A tyrosine on a β-strand, with an aspartate from a helix nearby, marks this site on the excisionase-family DNA binding domain protein from Acidobacteriaceae. The binder is a nanobody, numbered sequentially rather than by an antibody scheme. Nothing here is measured in a lab: every structure is predicted, and every effect is judged from the modelled interface.

Target: MSPLGETPAKFLTAEEAAVHLGCLNSRTVSRWAREGYLPAYALGEGKRRLWRFLLTDLDAWMRARRTVTA

Starting nanobody: QVQLVESGGGLVQAGGSLRLSCAASGSISNIFAMGWYRQAPGKQRELVAVILGGVELIYADSVEGRSTISSDNAKNTVYLQLSSLKPEDTAVYYCNAGVASGKVRSVDDGYWGQGTQVTVSS

A model of the two together, with the target as the first chain:
Amino acid sequence: MSPLGETPAKFLTAEEAAVHLGCLNSRTVSRWAREGYLPAYALGEGKRRLWRFLLTDLDAWMRARRTVTA
Amino acid sequence: QVQLVESGGGLVQAGGSLRLSCAASGSISNIFAMGWYRQAPGKQRELVAVILGGVELIYADSVEGRSTISSDNAKNTVYLQLSSLKPEDTAVYYCNAGVASGKVRSVDDGYWGQGTQVTVSS
Repeated sequence: MSPLGETPAKFLTAEEAAVHLGCLNSRTVSRWAREGYLPAYALGEGKRRLWRFLLTDLDAWMRARRTVTA
Repeated sequence: QVQLVESGGGLVQAGGSLRLSCAASGSISNIFAMGWYRQAPGKQRELVAVILGGVELIYADSVEGRSTISSDNAKNTVYLQLSSLKPEDTAVYYCNAGVASGKVRSVDDGYWGQGTQVTVSS
């Protein structure tokens, strides 16, 4: 029910997230999502799984890794 | 907990249209996505259309251009309008509400409705 009055959110594809994080490719970002290393949203199943990444989650994840775990 | 009830399925001729509805009730605050999946006999369940984060509409290639997902916040209801239906669209259609828990949030771990049968005859 996120569309039902929740704050609008910016989601990125794995490729967009890779660029945002400074990673070399989307395969690494997808692997990190599967491993639970990187906060992520999985849509679909198996080999047709689609990954999406909330921009604010990625920013928070990067901040936490820099100096302080929140 | 969230309960999802689908309706609107049925028998329709090729080229026809249907509107599926999914009414949600219960504790809905942690839902990150709502949408529709379908499973044809002998096949794996596949994504059809999803509203993600209140802003992104995601459609499977097989229904893009022939489907529209929408919501009515006042009724806690998500709709899937299917048009130009083909026999290969025959399947049980399931509503799903994805729940945010932990770092990886998956529709597999969310709530599913009981399914509504859509049968498209030639």

At the outset, the binder's CDR3 runs along the target's strand, where its Arg105 lies against that tyrosine, Tyr41, and forms a salt bridge with the aspartate, Asp57. CDR2 meets the target's Pro8, Phe11 and Arg52, while framework residues reach its Leu4 and the stretch from Leu43 to Arg48. Each step mutates the current lead, initially this starting design. Mutated residues always belong to the binder, and the residues they contact belong to the target.

The first step is Val55Pro/Ser106Glu. Val55 in CDR2 rests on the target's Pro8, and Ser106 in CDR3 grazes Ala42 and Arg49. The pair is predicted to make the binder less sticky and is dropped. The model cannot place the variant reliably. Proline may constrain CDR2 unfavorably, but neither mutation is isolated.

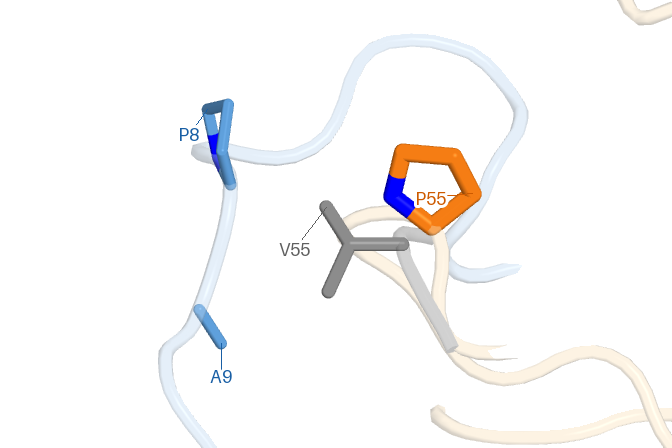
Val55Pro, laid onto the earlier design's pose near target Pro8 and Ala9, with the old side chain gray, the new one orange and target residues blue. In every panel, a dashed line is a polar contact in that particular model; some don't hold up in repeat predictions, and the text doesn't count them.

Next comes Gly54Ser, at a CDR2 glycine that brushes the target's Ser2 and Pro3. Applied to the current lead, it is neutral for predicted binding and is not kept. The serine skims Gly5, Thr7 and Pro8, and the binder's Met34 gains contact with target Leu4. A small side chain apparently fits without adding much.

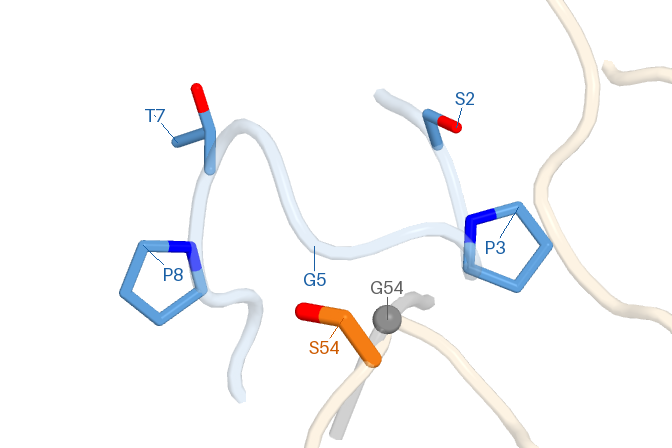
Gly54Ser with target Ser2, Pro3, Gly5, Thr7 and Pro8.

Ser106Thr adds a methyl group to the serine beside target Ala42 and Arg49. The variant shows essentially unchanged binding in the model, so the lead stays. Thr106 sits more firmly against Ala42, while the binder's Asn73 leaves target Leu4; the two changes may offset each other.

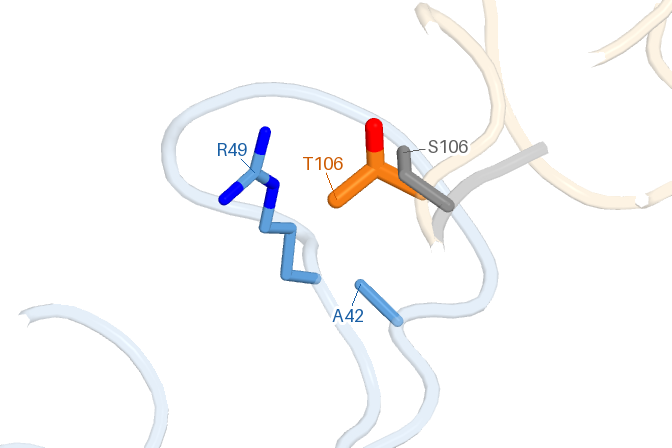
Ser106Thr with target Ala42 and Arg49.

Gly54Ser/Val104Ile revisits the glycine near target Ser2 and Pro3 and enlarges a CDR3 valine that lightly touches Ala33, Gly36, Leu38, Ala40 and Trp51. Together they render the binder stickier in the prediction, and this becomes the current lead. Ser54 skims the target's N-terminal segment, and the binder's Met34 again meets Leu4. Since Gly54Ser alone is neutral, the gain seems to need Ile104. That residue makes no lasting contact, however, so the contacts leave the result unexplained.

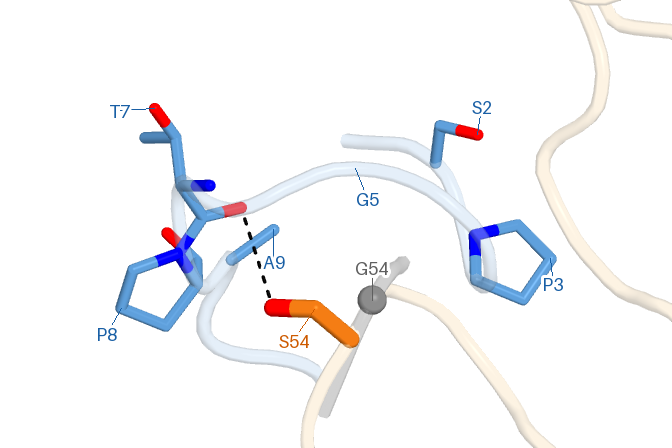
Gly54Ser with target Ser2, Pro3, Gly5, Thr7, Pro8 and Ala9.

In Ile58Thr/Arg105Tyr, the isoleucine being replaced only brushes target Leu43, Leu50 and Arg52. The arginine lies against Ala40 and Tyr41, hydrogen-bonds backbone to backbone with Ala42 and pairs with Asp57. The combination strongly disfavors predicted binding and is discarded. No dependable pose emerges. Tyrosine cannot supply the charge that Asp57 pairs with, a plausible cause, though Thr58 may contribute.

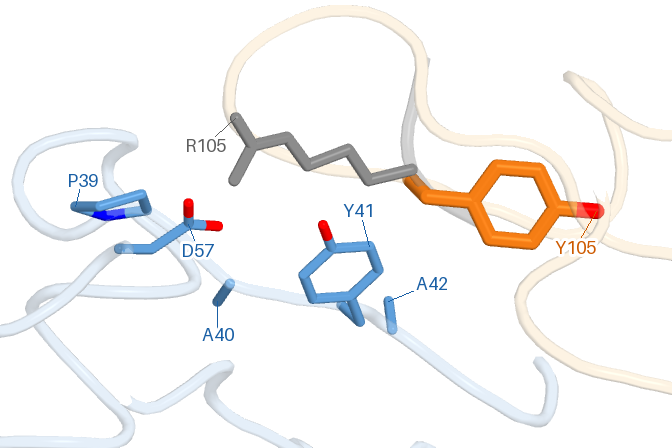
Arg105Tyr with target Pro39 through Ala42 and Asp57.

Met34Leu/Ile58Tyr changes that same peripheral isoleucine and a CDR1 methionine nestled against the target's Pro3 and Leu4. The variant shows poorer computed binding and is set aside. Leu34 holds only Leu4, Tyr58 settles on Leu50, and the binder's Ser106 moves against Ala42. Meanwhile the binder loses the contacts of Ile31 with Pro3 and Asn73 with Leu4, along with Glu56's salt bridge to Arg52. A branched side chain may follow the target's N-terminus less well than flexible methionine, or the tyrosine may displace its neighbors.

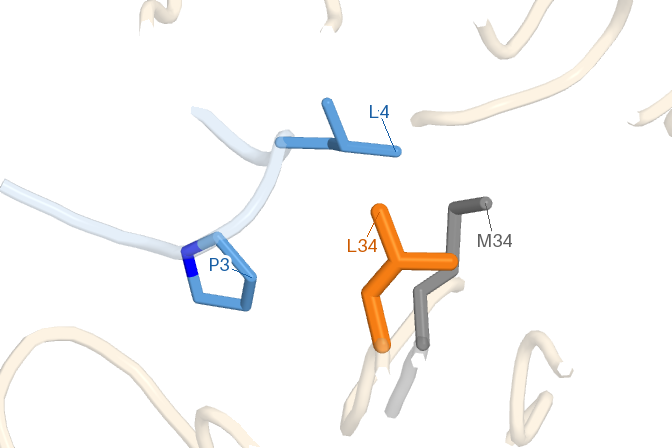
Met34Leu with target Pro3 and Leu4.

Leu52Phe/Ser106Thr pairs the threonine substitution near target Ala42 with a change to the CDR2 leucine seated among target Phe11, Leu43 and Arg52. The binder is predicted to become less sticky, and the lead is retained. Its placement is uncertain. Because Ser106Thr is neutral in the starting design, the likelier cause is a rigid ring crowding a space that suits leucine.

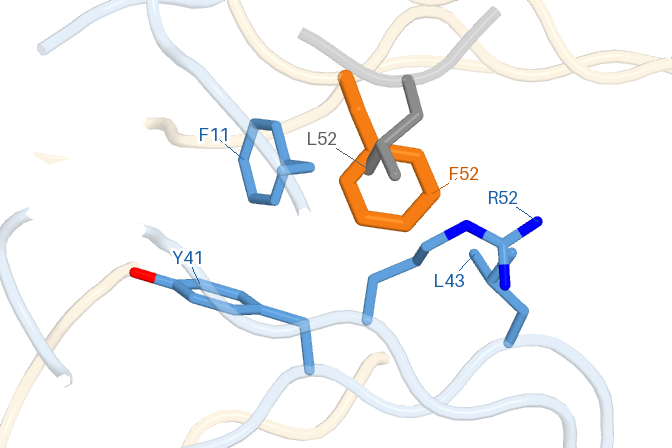
Leu52Phe with target Phe11, Tyr41, Leu43 and Arg52.

Ser29Arg/Ser106Arg puts positive charges at a CDR1 position with no persistent target contact and at the serine grazing Ala42 and Arg49. Applied to the current lead, the pair leaves expected binding about the same and is not adopted. Arg29 still finds no partner. Arg106 leans on Ala42 but approaches the like-charged Arg49, so packing and repulsion may cancel. The binder's Ile51 also loses contact with target Pro3.

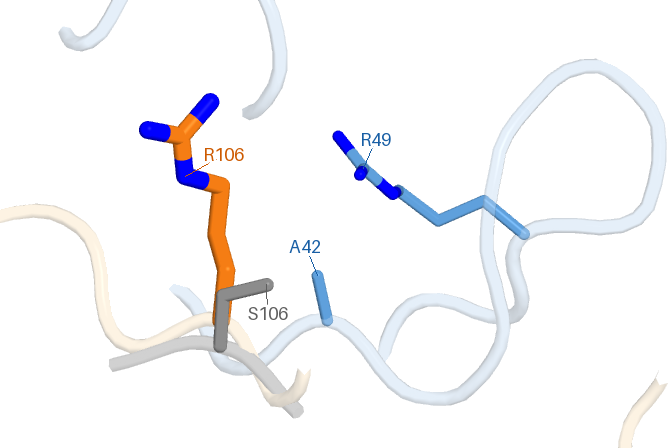
Ser106Arg with target Ala42 and Arg49.

Ala33Phe/Val107Arg enlarges two residues. Ala33 in CDR1 just reaches the target's Pro3 and Leu43, while Val107 shares a backbone hydrogen bond with Ala42 and rests on Leu43 and Gly44. The variant shows poorer predicted binding and goes no further. The model finds no convincing arrangement. Either large side chain could crowd the area around Leu43, and the arginine may also be repelled by target Arg49.

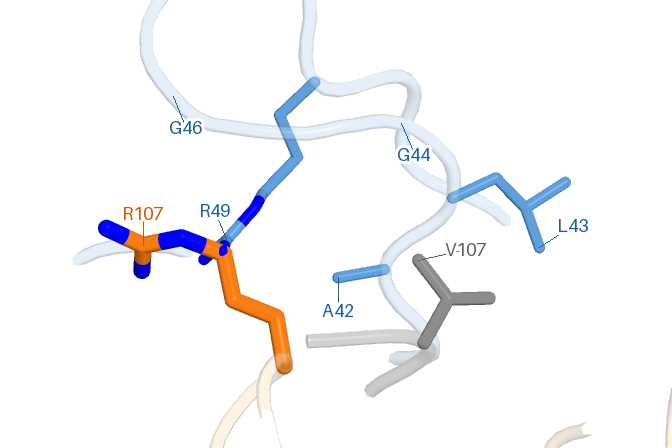
Val107Arg, laid onto the earlier design's pose near target Ala42, Leu43, Gly44, Gly46 and Arg49.

Ala33Phe/Ile58Lys combines the same alanine replacement, near target Pro3 and Leu43, with a lysine for the isoleucine bordering Leu43, Leu50 and Arg52. This renders the binder far less sticky in the model, and the lead stands. Again the pose is unresolved. Both Phe33 variants fare badly, suggesting limited room there, although a lysine near the target's Arg52 could add repulsion.

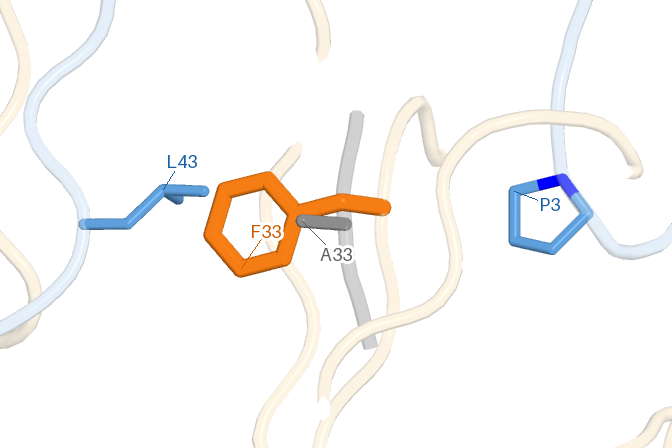
Ala33Phe with target Pro3 and Leu43.

Ala33Ser/Asp108Thr makes a smaller change at that alanine and removes a CDR3 charge: Asp108 forms a salt bridge with target Arg49 but sits close to the negative Glu45. The pair favors predicted binding and becomes the current lead. The pose shifts, with Ser33 brushing Leu4 and Leu43 and Thr108 hydrogen-bonding to Glu45. The binder's Ile28 replaces Ile31 against Pro3, its Ser54 bonds to the Leu4 backbone, and its Tyr37 switches from the Gly44 backbone to that of Leu43. Trading repulsion for a hydrogen bond plausibly outweighs the lost salt bridge, though the serine may share the credit.

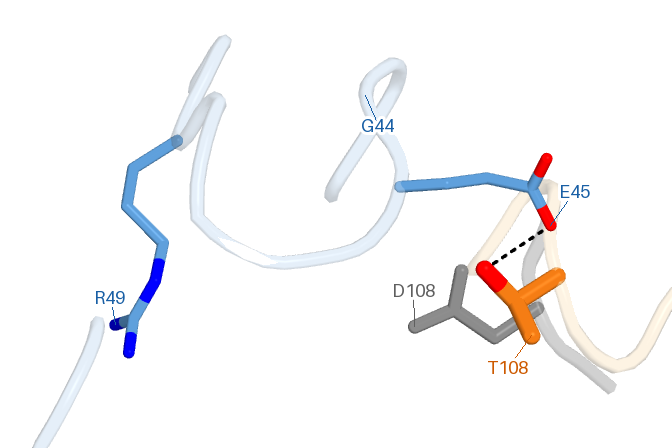
Asp108Thr with target Gly44, Glu45 and Arg49.

Ser33Ala/Arg105Tyr reverts the serine near target Leu4 and Leu43 and replaces the arginine engaging Tyr41, Ala42 and Asp57. The variant shows poorer modelled binding and is dropped. In a shifted pose, Ala33 has no stable partner, and Tyr105 lies on Tyr41 with backbone bonds to Ala40 and Ala42, but no salt bridge. The binder's Phe32 moves from target Leu43 to Phe11, and its Ile28 and Ser54 lose their holds on Pro3 and the Leu4 backbone. New CDR3 contacts with Gly36 and Glu45 apparently fail to compensate.

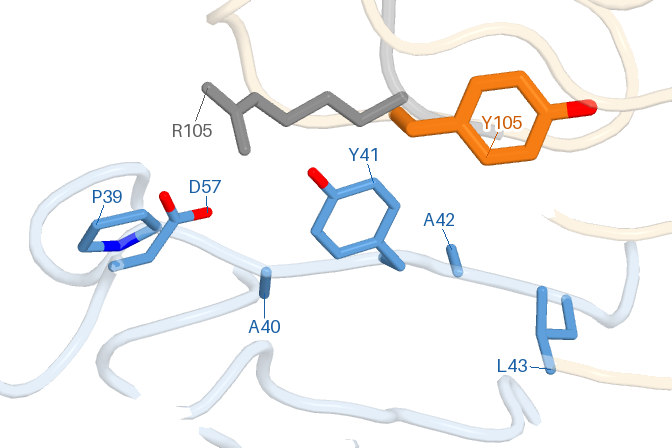
Arg105Tyr with target Pro39 through Leu43 and Asp57.

Ser54Gly/Arg105Leu removes the serine now touching and hydrogen-bonding to target Leu4, and puts a hydrophobic residue in place of the arginine at Tyr41 and Asp57. The binder is predicted to be much less sticky, so neither mutation is kept. No trustworthy pose remains. The missing positive charge is again a suspect, possibly compounded by losing the serine hydroxyl.

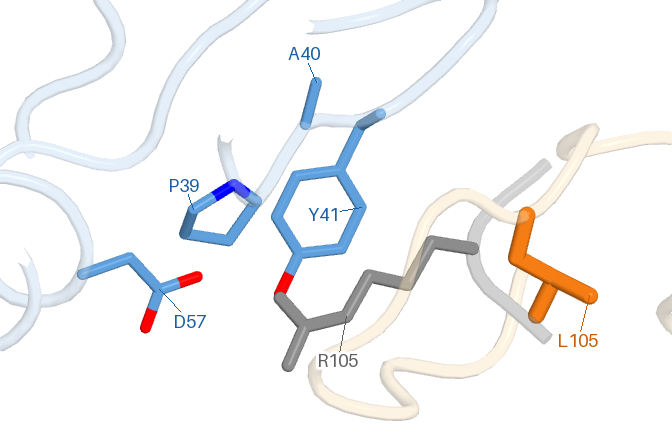
Arg105Leu with target Pro39, Ala40, Tyr41 and Asp57.

Val107Ser/Thr108Ser trims two adjacent CDR3 residues. Val107 bonds to the target's Ala42 backbone and rests on Leu43, and Thr108 hydrogen-bonds to Glu45. Applied to the current lead, the pair favors computed binding and is carried forward. Ser107 keeps both interactions and adds a hydrogen bond to the Gly44 backbone, while Ser108 simply lies against Glu45. The binder's Tyr37 returns to Gly44 and its Glu46 pairs with target Arg48, although its Leu52 leaves Leu43 and its Ser54 loses the bond to Leu4. Small polar side chains may let CDR3 sit closer to this loop's exposed backbone.

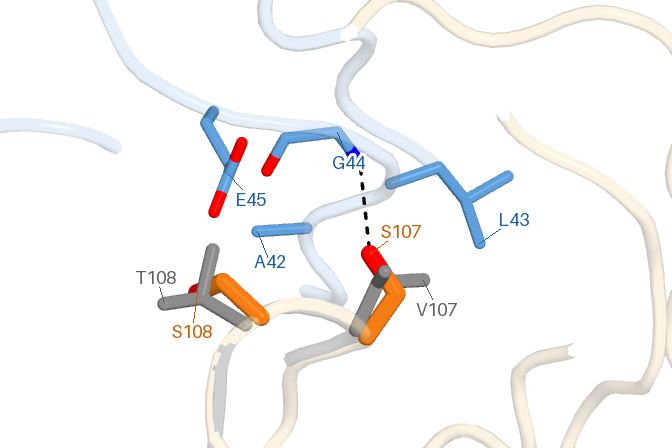
Val107Ser/Thr108Ser with target Ala42 through Glu45.

Arg105Tyr now comes alone, replacing the residue that contacts target Tyr41, the Ala42 backbone and Asp57. The variant shows far poorer predicted binding and is rejected. Tyr105 still meets Tyr41 and makes backbone bonds with Ala40 and Ala42, but the salt bridge is gone. The pose shifts, bringing the binder's Ile104 onto Gly36 and its Met34 off Leu4. Here the loss belongs to one mutation, and it suggests that packing and backbone bonds cannot replace the charge pairing with Asp57.

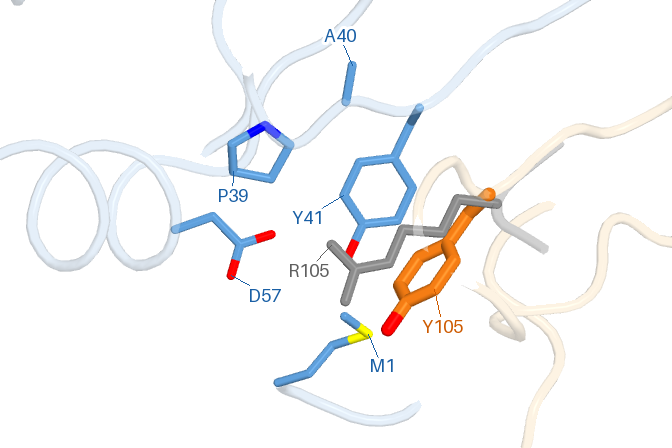
Arg105Tyr with target Met1, Pro39, Ala40, Tyr41 and Asp57.

Ile28Leu moves the branch point of a CDR1 side chain that grazes the target's Met1 and Ser2. It renders the binder stickier in the prediction and gives the new current lead. Leu28 only brushes Leu4, but the binder's Ile51 gains contact with Pro3 and its Asn76 with Leu4. The benefit is probably indirect, through better seating of the target's N-terminus.

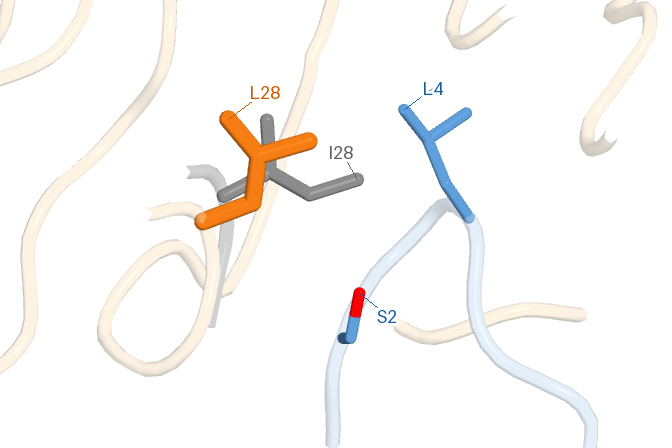
Ile28Leu with target Ser2 and Leu4.

Phe32Arg/Met34Ile alters two CDR1 residues: Phe32 lies against target Met1, Tyr41 and Leu43, and Met34 against Pro3 and Leu4. The pair strongly disfavors expected binding and is not taken up. The model cannot settle on a pose. Arginine would bring charge into a largely nonpolar patch, and isoleucine, like leucine earlier, lacks methionine's reach; their shares cannot be separated.

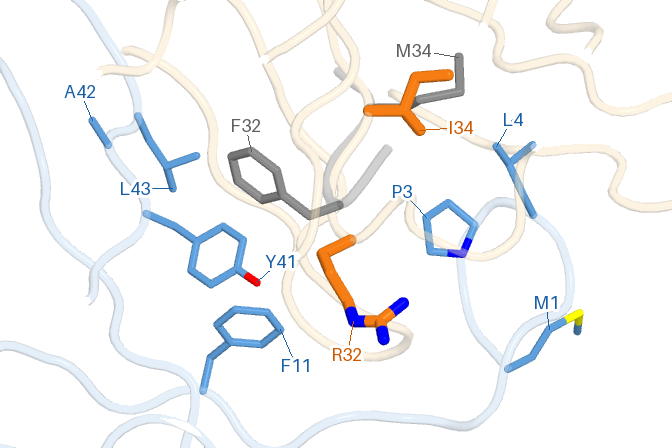
Phe32Arg/Met34Ile with target Met1, Pro3, Leu4, Phe11, Tyr41, Ala42 and Leu43.

The best design overall carries Ile28Leu/Ala33Ser/Gly54Ser/Val104Ile/Val107Ser/Asp108Ser. Its predicted binding is far better than the starting design's, with moderate confidence in the modelled interface.

Final nanobody: QVQLVESGGGLVQAGGSLRLSCAASGSLSNIFSMGWYRQAPGKQRELVAVILGSVELIYADSVEGRSTISSDNAKNTVYLQLSSLKPEDTAVYYCNAGVASGKIRSSSDGYWGQGTQVTVSS

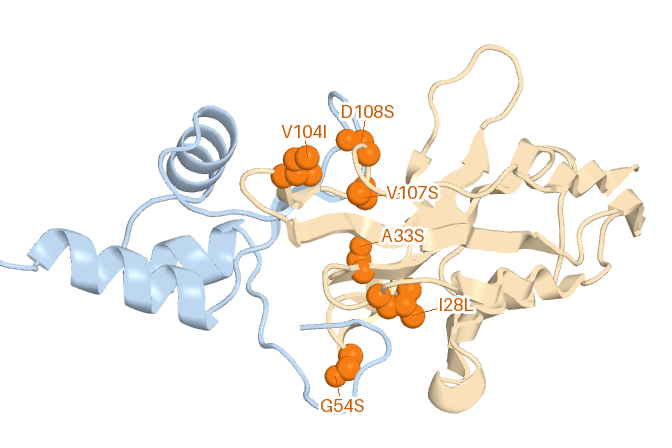
The final complex, with the target pale blue, the binder pale orange and side chains that differ from the start as orange spheres.

The predictions favor, above all, an arginine at binder position 105, lying along the target's Tyr41 and pairing with Asp57. Every variant that replaces it fares worse. Further along CDR3, they favor small, uncharged polar residues at 107 and 108, facing target Ala42 through Glu45, while 106 tolerates serine, threonine or arginine. The binder's Arg45, Glu46 and Glu56 supply complementary charges for the target's Glu45, Arg48 and Arg52, respectively.

The target's nonpolar surfaces appear to want Phe32 against Tyr41 and Leu43, Met34 against Pro3 and Leu4, Leu52 against Phe11, and Val55 against Pro8. Leucine at 28 and, alongside Ser54, isoleucine at 104 seem to help indirectly. On the less certain evidence of paired mutations, the predictions argue against bulk at binder positions 33, 52 and 107, charge at 32, branching at 34, proline at 55, replacing Ile58, and an acidic residue at 108 beside the target's Glu45.